# Substitutions in a nanobody against a ribonuclease P protein

The target is the ribonuclease P protein component from a Fermentibacteria bacterium: MPEDARAGSVSYPKLNHRTLKKLNRRWQFEKLFRKGGYFRGKVLKARYSRNSLGCLRLGFSVSAKKGNAVKRNLFRRRLKQYSVEKEQKTGFDAVILPTVKLDAVVYREMISDMEKLCLLVENGAEES

The starting binder is a nanobody (VHH): QVQLQESGGGLVQAGGSLRLSCAASGSDVSDYFVGWYRQAPGKLRELVAAIFVDGGTDYADSVKGRFTISRDNAKNTVYLQMNSLKAEDTAVYYCNALDIEGEPPPDYWGQGTQVTVSS

Computed backbone of the complex, before any changes:
Amino acid sequence: MPEDARAGSVSYPKLNHRTLKKLNRRWQFEKLFRKGGYFRGKVLKARYSRNSLGCLRLGFSVSAKKGNAVKRNLFRRRLKQYSVEKEQKTGFDAVILPTVKLDAVVYREMISDMEKLCLLVENGAEES
Amino acid sequence: QVQLQESGGGLVQAGGSLRLSCAASGSDVSDYFVGWYRQAPGKLRELVAAIFVDGGTDYADSVKGRFTISRDNAKNTVYLQMNSLKAEDTAVYYCNALDIEGEPPPDYWGQGTQVTVSS
């Protein structure tokens, strides 16, 4: 079979960033997982890429093994609220994953990790 | 590491239904971002349906309303229910599992199962 299953042999839809309201499609996640930058904090990690929207656009990948539906929804909701309230000069897309079980996620550490990610993106933008 | 085995393909008349299975071994399938892809002769492999780790789903426009992806964790299997089949659905169908915890994230492919829709 000559078509290697590598991402390069898979067709992706042609889209522009102005028409994308949410980060919720397989190809968006796959692009971030394969080509995005990597961040690992204390309680969360992320694959990310700068966008031209001037805002944070978050996707989530939270295994049921990390916590029940209530805990998973709380994790997502808190980070979405952060992203809405965060004033970020360099906008970016990110898929967020917990690095620990959700019972072990301390809210302050979660926010601290997000602040570190935002700083990482800002520093990368200034260097280019 | 996960190994994937597709099954359920075959010959079916237009308008018919098939259910494909992607049986996983070596790891829990629920830890993976799983997709069904298809490839017709002379074409690139294209995403048909995907199920996210958290259970959300995504579909190609061409199959929405006709195909349903699902996951049965007790059987460690991902399914693709294909209804109202059309000739253009003829292809080899592949299951793919992407290990989202990997750094870099590796992915794994099954060997494929042929679906042929006759008019």

The site centres on a target helix bearing aromatic F29 and F33 among charged R26, E30 and R34. Around it lie target strand residues Y38, K45 and L97, the loop residues R25 and S63, and the basic K65 and R76. Numbering is sequential along each chain and follows no antibody scheme. Substitutions are always in the binder, and both chains have an F33.

All structures and effects on binding here are computed from modelled interfaces, and none is measured.

## Trial 1: F33→V/F52→W

Binder F33, in CDR1, packs against target R26, F29 and F33, while F52, in CDR2, rests on target R25, R26 and F29. With F33→V/F52→W, predicted binding falls far below that of the starting design. No reliable pose emerges. Shrinking one ring position while enlarging the other may spoil their shared fit to the helix.

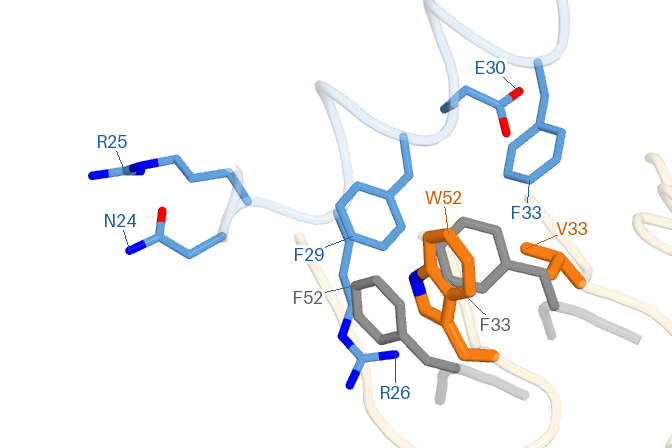
F33→V/F52→W beside target R25, R26, F29 and F33, with old side chains gray, new ones orange and target residues blue. Each close-up shows one of several predicted models, with close polar atoms joined by dashes; some don't hold up in repeat predictions, and the text doesn't count them.

## Trial 2: F33→L/V53→T

Binder F33 covers the target helix, and V53, in CDR2, touches target S63. This pair is a predicted regression from the starting design. Neither new residue keeps a steady contact, and binder D28 loses its salt bridge to target K65. A smaller side chain and a more polar one may together loosen the packing.

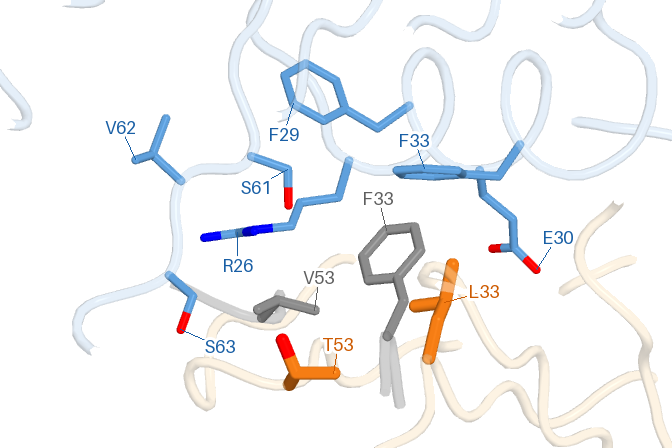
F33→L/V53→T near target R26, F29, F33 and S63.

## Trial 3: E103→F

Binder E103, in CDR3, packs on and hydrogen-bonds to target Y38, and forms salt bridges with target R40 and K45. With phenylalanine here, binding is expected to increase, and this becomes the best design so far. The ring lies against target Y38 and R47. Exposed salt bridges often gain little over contact with water, so covering a tyrosine and an arginine is probably worth more.

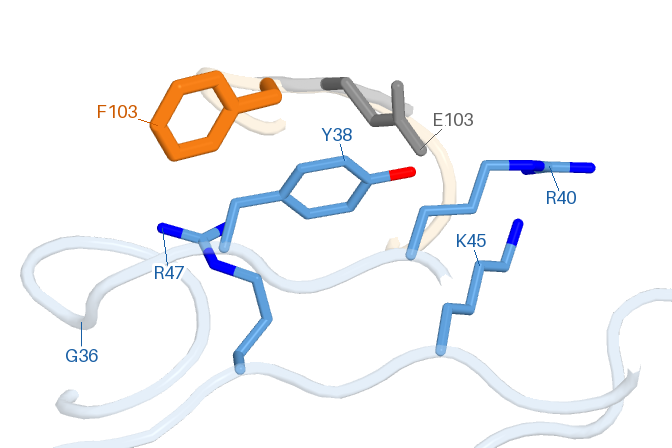
E103→F among target Y38, R40, K45 and R47.

## Trial 4: D58→F/G102→D

Binder D58, in CDR2, packs and forms a salt bridge with target R25, and hydrogen-bonds to the backbone of target R26. G102, in CDR3, grazes target R47. Predicted binding drops sharply, and the model cannot place the binder with confidence. Phenylalanine can make neither of aspartate's polar bonds, a plausible cause, though replacing glycine may also strain CDR3.

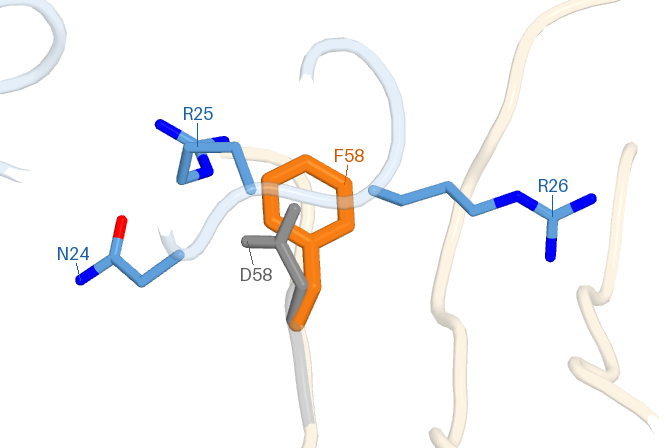
D58→F, laid onto the earlier design's pose, beside target N24, R25 and R26.

## Trial 5: Y59→R/L98→V

Binder Y59, in CDR2, only brushes target R25, while L98, in CDR3, packs on target F33. The variant is modelled as a step back from the best design so far. The binder shifts, V98 meets target F29, and several contacts with target R26 disappear, leaving R59 scarcely touching it. Valine may be too short, or arginine unwelcome beside a basic patch.

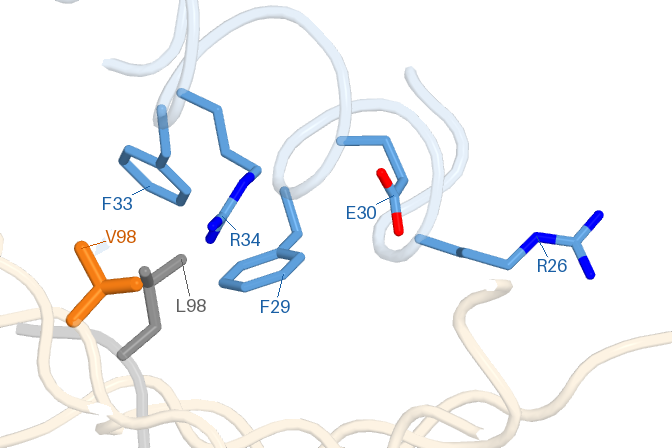
L98→V near target F29, F33 and R34.

## Trial 6: F33→L/Y59→N

Binder F33 spans target R26, F29 and F33, and Y59 sits at the edge of target R25. Binding is expected to stay about level, and the pair is not kept. L33 retains only target R26, but N59 makes a backbone hydrogen bond to target R25 and binder F52 gains packing on target R26. These gains may offset the missing ring.

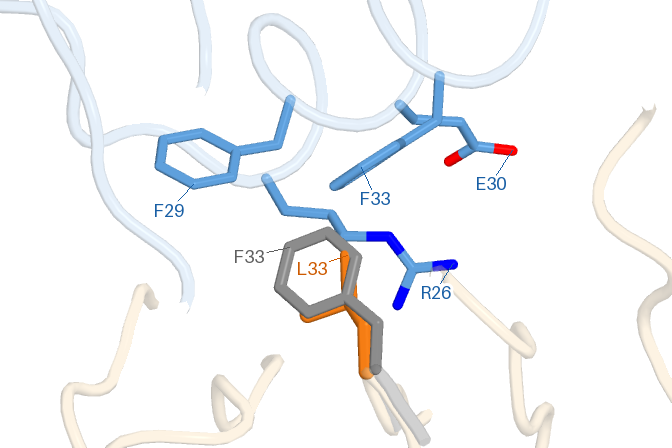
F33→L beside target R26, F29, E30 and F33.

## Trial 7: V53→F/N96→Q

Binder V53 rests on target S63, and N96, in CDR3, started with a hydrogen bond to target R26. Predicted binding is far down on the best design so far, with no dependable pose. Both replacements are larger, so crowding is possible, but no contacts are available to show where.

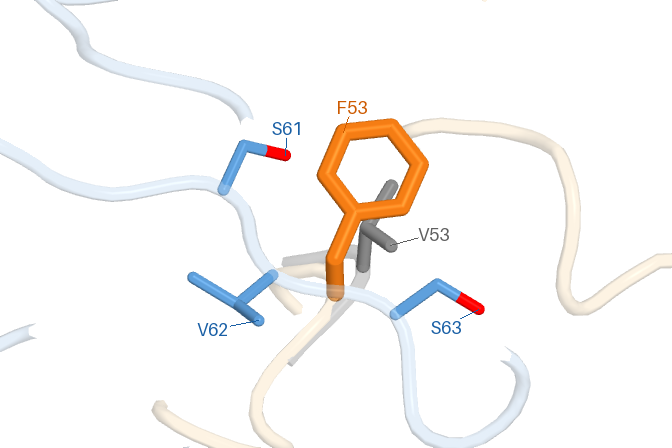
V53→F, laid onto the earlier design's pose, beside target S61, V62 and S63.

## Trial 8: F33→Y/G35→P

Binder F33 sits on the target helix, and nearby G35 hardly reaches target R26. The pair brings a predicted decline. In a shifted pose, Y33 hydrogen-bonds to target E30 and still packs on target F33, but binder Y37 and A50 lose target R26. Proline may distort the binder's strand, or the added hydroxyl may favor a poorer seating.

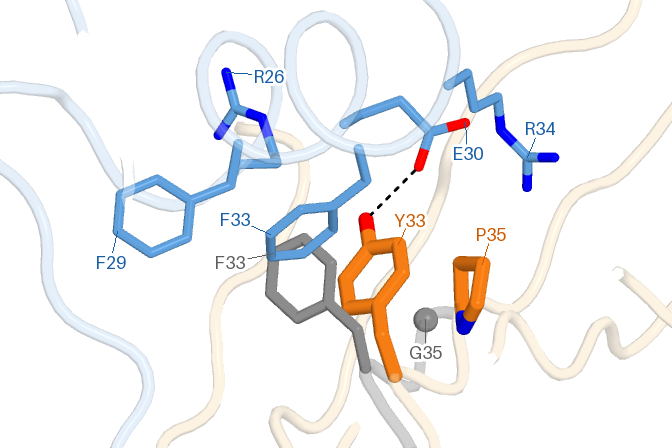
F33→Y/G35→P near target R26, E30, F33 and R34.

## Trial 9: F52→N/G102→K

Binder F52 packs on target R25 and F29, while G102 skims target R47. Binding is expected to rise, and both substitutions are carried forward. N52 packs on target R26 and hydrogen-bonds to target S61, whereas K102 has no lasting contact. The pose shifts, bringing binder L47 onto target W27 and moving the hydrogen bond of binder Y37 from target R26 to R34. A compact polar residue at 52 may permit this seating, although an indirect effect of lysine cannot be excluded.

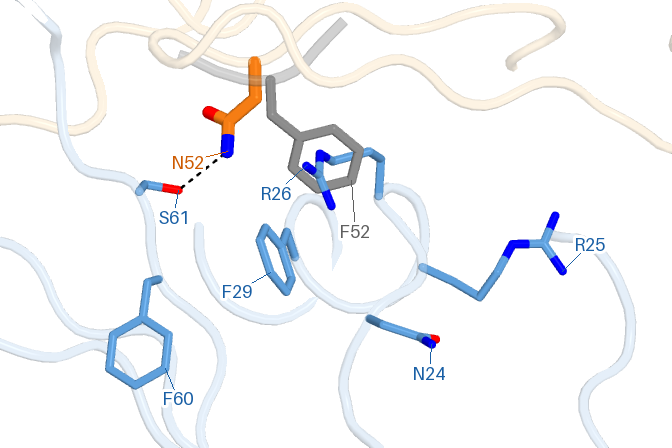
F52→N among target R25, R26, F29 and S61.

## Trial 10: A50→P/I100→L

Binder A50, in CDR2, now lies at the fringe of target R26, and I100, in CDR3, packs on target F33 and L97. Predicted binding is essentially flat, so neither substitution is retained. P50 packs on target R26 and W27. L100 keeps both hydrophobic partners, as suits an isomer, and adds a backbone hydrogen bond to target K45. Why the extra contacts bring no gain is unclear.

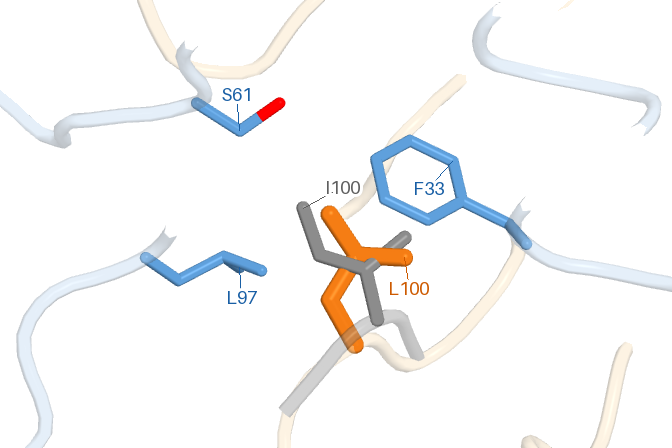
I100→L beside target F33 and L97.

## Trial 11: F33→Y/E101→W

Binder F33 now touches target R26, E30 and F33. E101, in CDR3, holds target K45 through a salt bridge and a backbone hydrogen bond. The result is a predicted regression from the best design so far. As the pose shifts, Y33 packs on target F29 and F33, and W101 keeps the backbone bond while reaching target K66 and L97. This packing may not repay the lost charge pair, but tyrosine could equally be responsible.

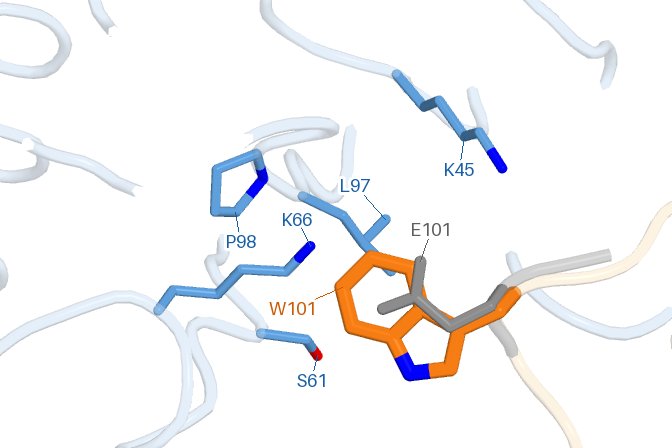
E101→W near target K45, K66 and L97.

## Trial 12: F33→L/D54→E

Binder F33 contacts target R26, E30 and F33, and D54, in CDR2, now pairs with target R26. Binding is expected to decrease steeply. L33 touches only target F33. E54 turns to target S61, V62 and R76, while binder N52 and V53 lose their contacts with target S61. Since leucine was tolerated in trial 6, the longer acid may be displacing its neighbours, though the pose has changed since then.

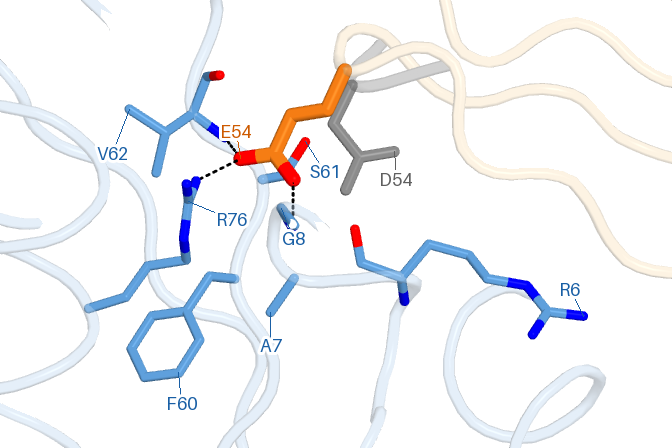
D54→E near target S61, V62 and R76.

## Trial 13: N52→Q/G56→K

Binder N52 packs on target R26 and hydrogen-bonds to target S61, while G56, also in CDR2, has only a glancing contact with target R26. Predicted binding goes down. Q52 packs on target F29 without the hydrogen bond, K56 finds no steady partner, and binder D54 loses target R26. Glutamine may overreach, or lysine may disturb the turn beside a positive surface.

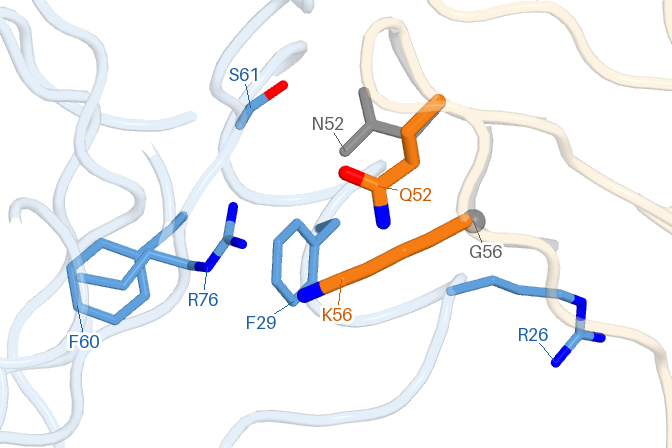
N52→Q/G56→K near target R26, F29 and S61.

## Trial 14: D31→E/D107→N

Binder D31, in CDR1, forms a salt bridge with target K65, and D107, in CDR3, forms one with target R34. The model predicts a large setback. E31 preserves its bridge, but neutral N107 loses its own and merely grazes target R26. That missing charge is the likelier cause, though it is not tested alone.

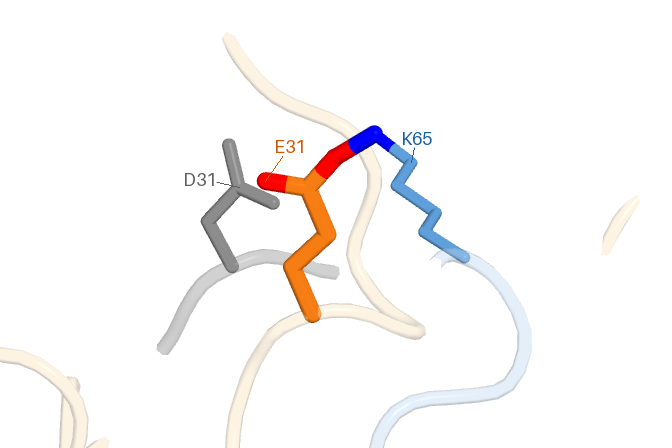
D31→E beside target K65.

## Trial 15: V53→Y/D107→L

Binder V53 packs on target S61 and S63, and D107 pairs with target R34. Binding is expected to fall far below the best design so far. Y53 engages target S61, V62 and S63, and L107 touches target A7, but the pose shifts and binder F33 loses target E30 and F33. Removing the acid may again release the helix, and tyrosine's bulk may contribute.

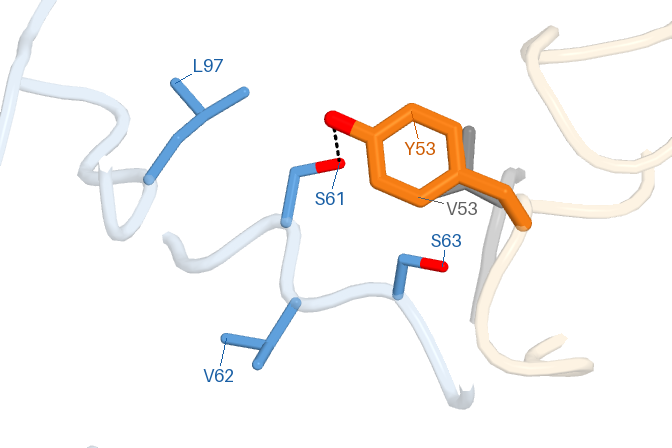
V53→Y beside target S61, V62 and S63.

## Trial 16: A50→Q/Y59→T

Binder A50 has little contact with target R26, and Y59 now makes a backbone hydrogen bond to target R25. Predicted binding goes up, and both substitutions are kept. Q50 packs on target R26 and W27 and hydrogen-bonds to target E30 and the W27 backbone, while T59 preserves the bond to target R25. Glutamine probably fills a gap and satisfies polar groups that proline could not, although threonine's share is unknown.

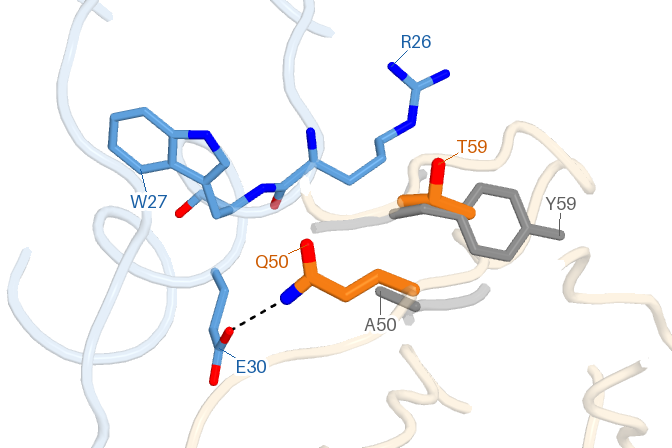
A50→Q/Y59→T with target R26, W27 and E30.

## The resulting design

The best design overall carries A50→Q/F52→N/Y59→T/G102→K/E103→F. It has a confidently modelled interface and is predicted to bind far better than the start.

Its sequence is: QVQLQESGGGLVQAGGSLRLSCAASGSDVSDYFVGWYRQAPGKLRELVAQINVDGGTDTADSVKGRFTISRDNAKNTVYLQMNSLKAEDTAVYYCNALDIEKFPPPDYWGQGTQVTVSS

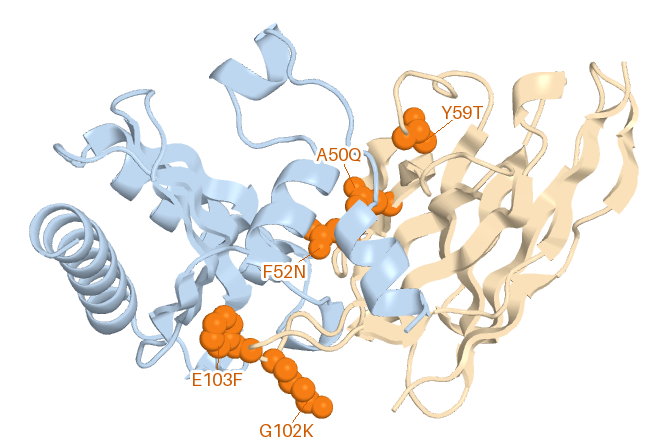
The whole final complex, with the target pale blue, the binder pale orange and the side chains that differ from the start as orange spheres.

## What this target wants from a binder

The predictions favor a hydrophobic centre, with binder F33, L98 and I100 covering target F33. Leucine can be tolerated at binder 33 or 100 in some combinations. An aromatic ring at binder 103, against target Y38 and R47, is the only gain traced to a single substitution.

Beside that centre, they favor well-fitted amides: binder Q50 toward target W27 and E30, and N52 toward target S61, with compact V53 next to it. Around the rim, they favor keeping binder acids opposite target bases: D28 and D31 at K65, D58 at R25, E101 at K45 and especially D107 at R34.

The changes to avoid, all inferred from paired substitutions, are neutralizing binder 58 or 107, placing a large ring at 53, lengthening N52 or D54, and using tyrosine or valine at 33. Extra contacts alone do not ensure better predicted binding, particularly when they pull the binder away from the target helix.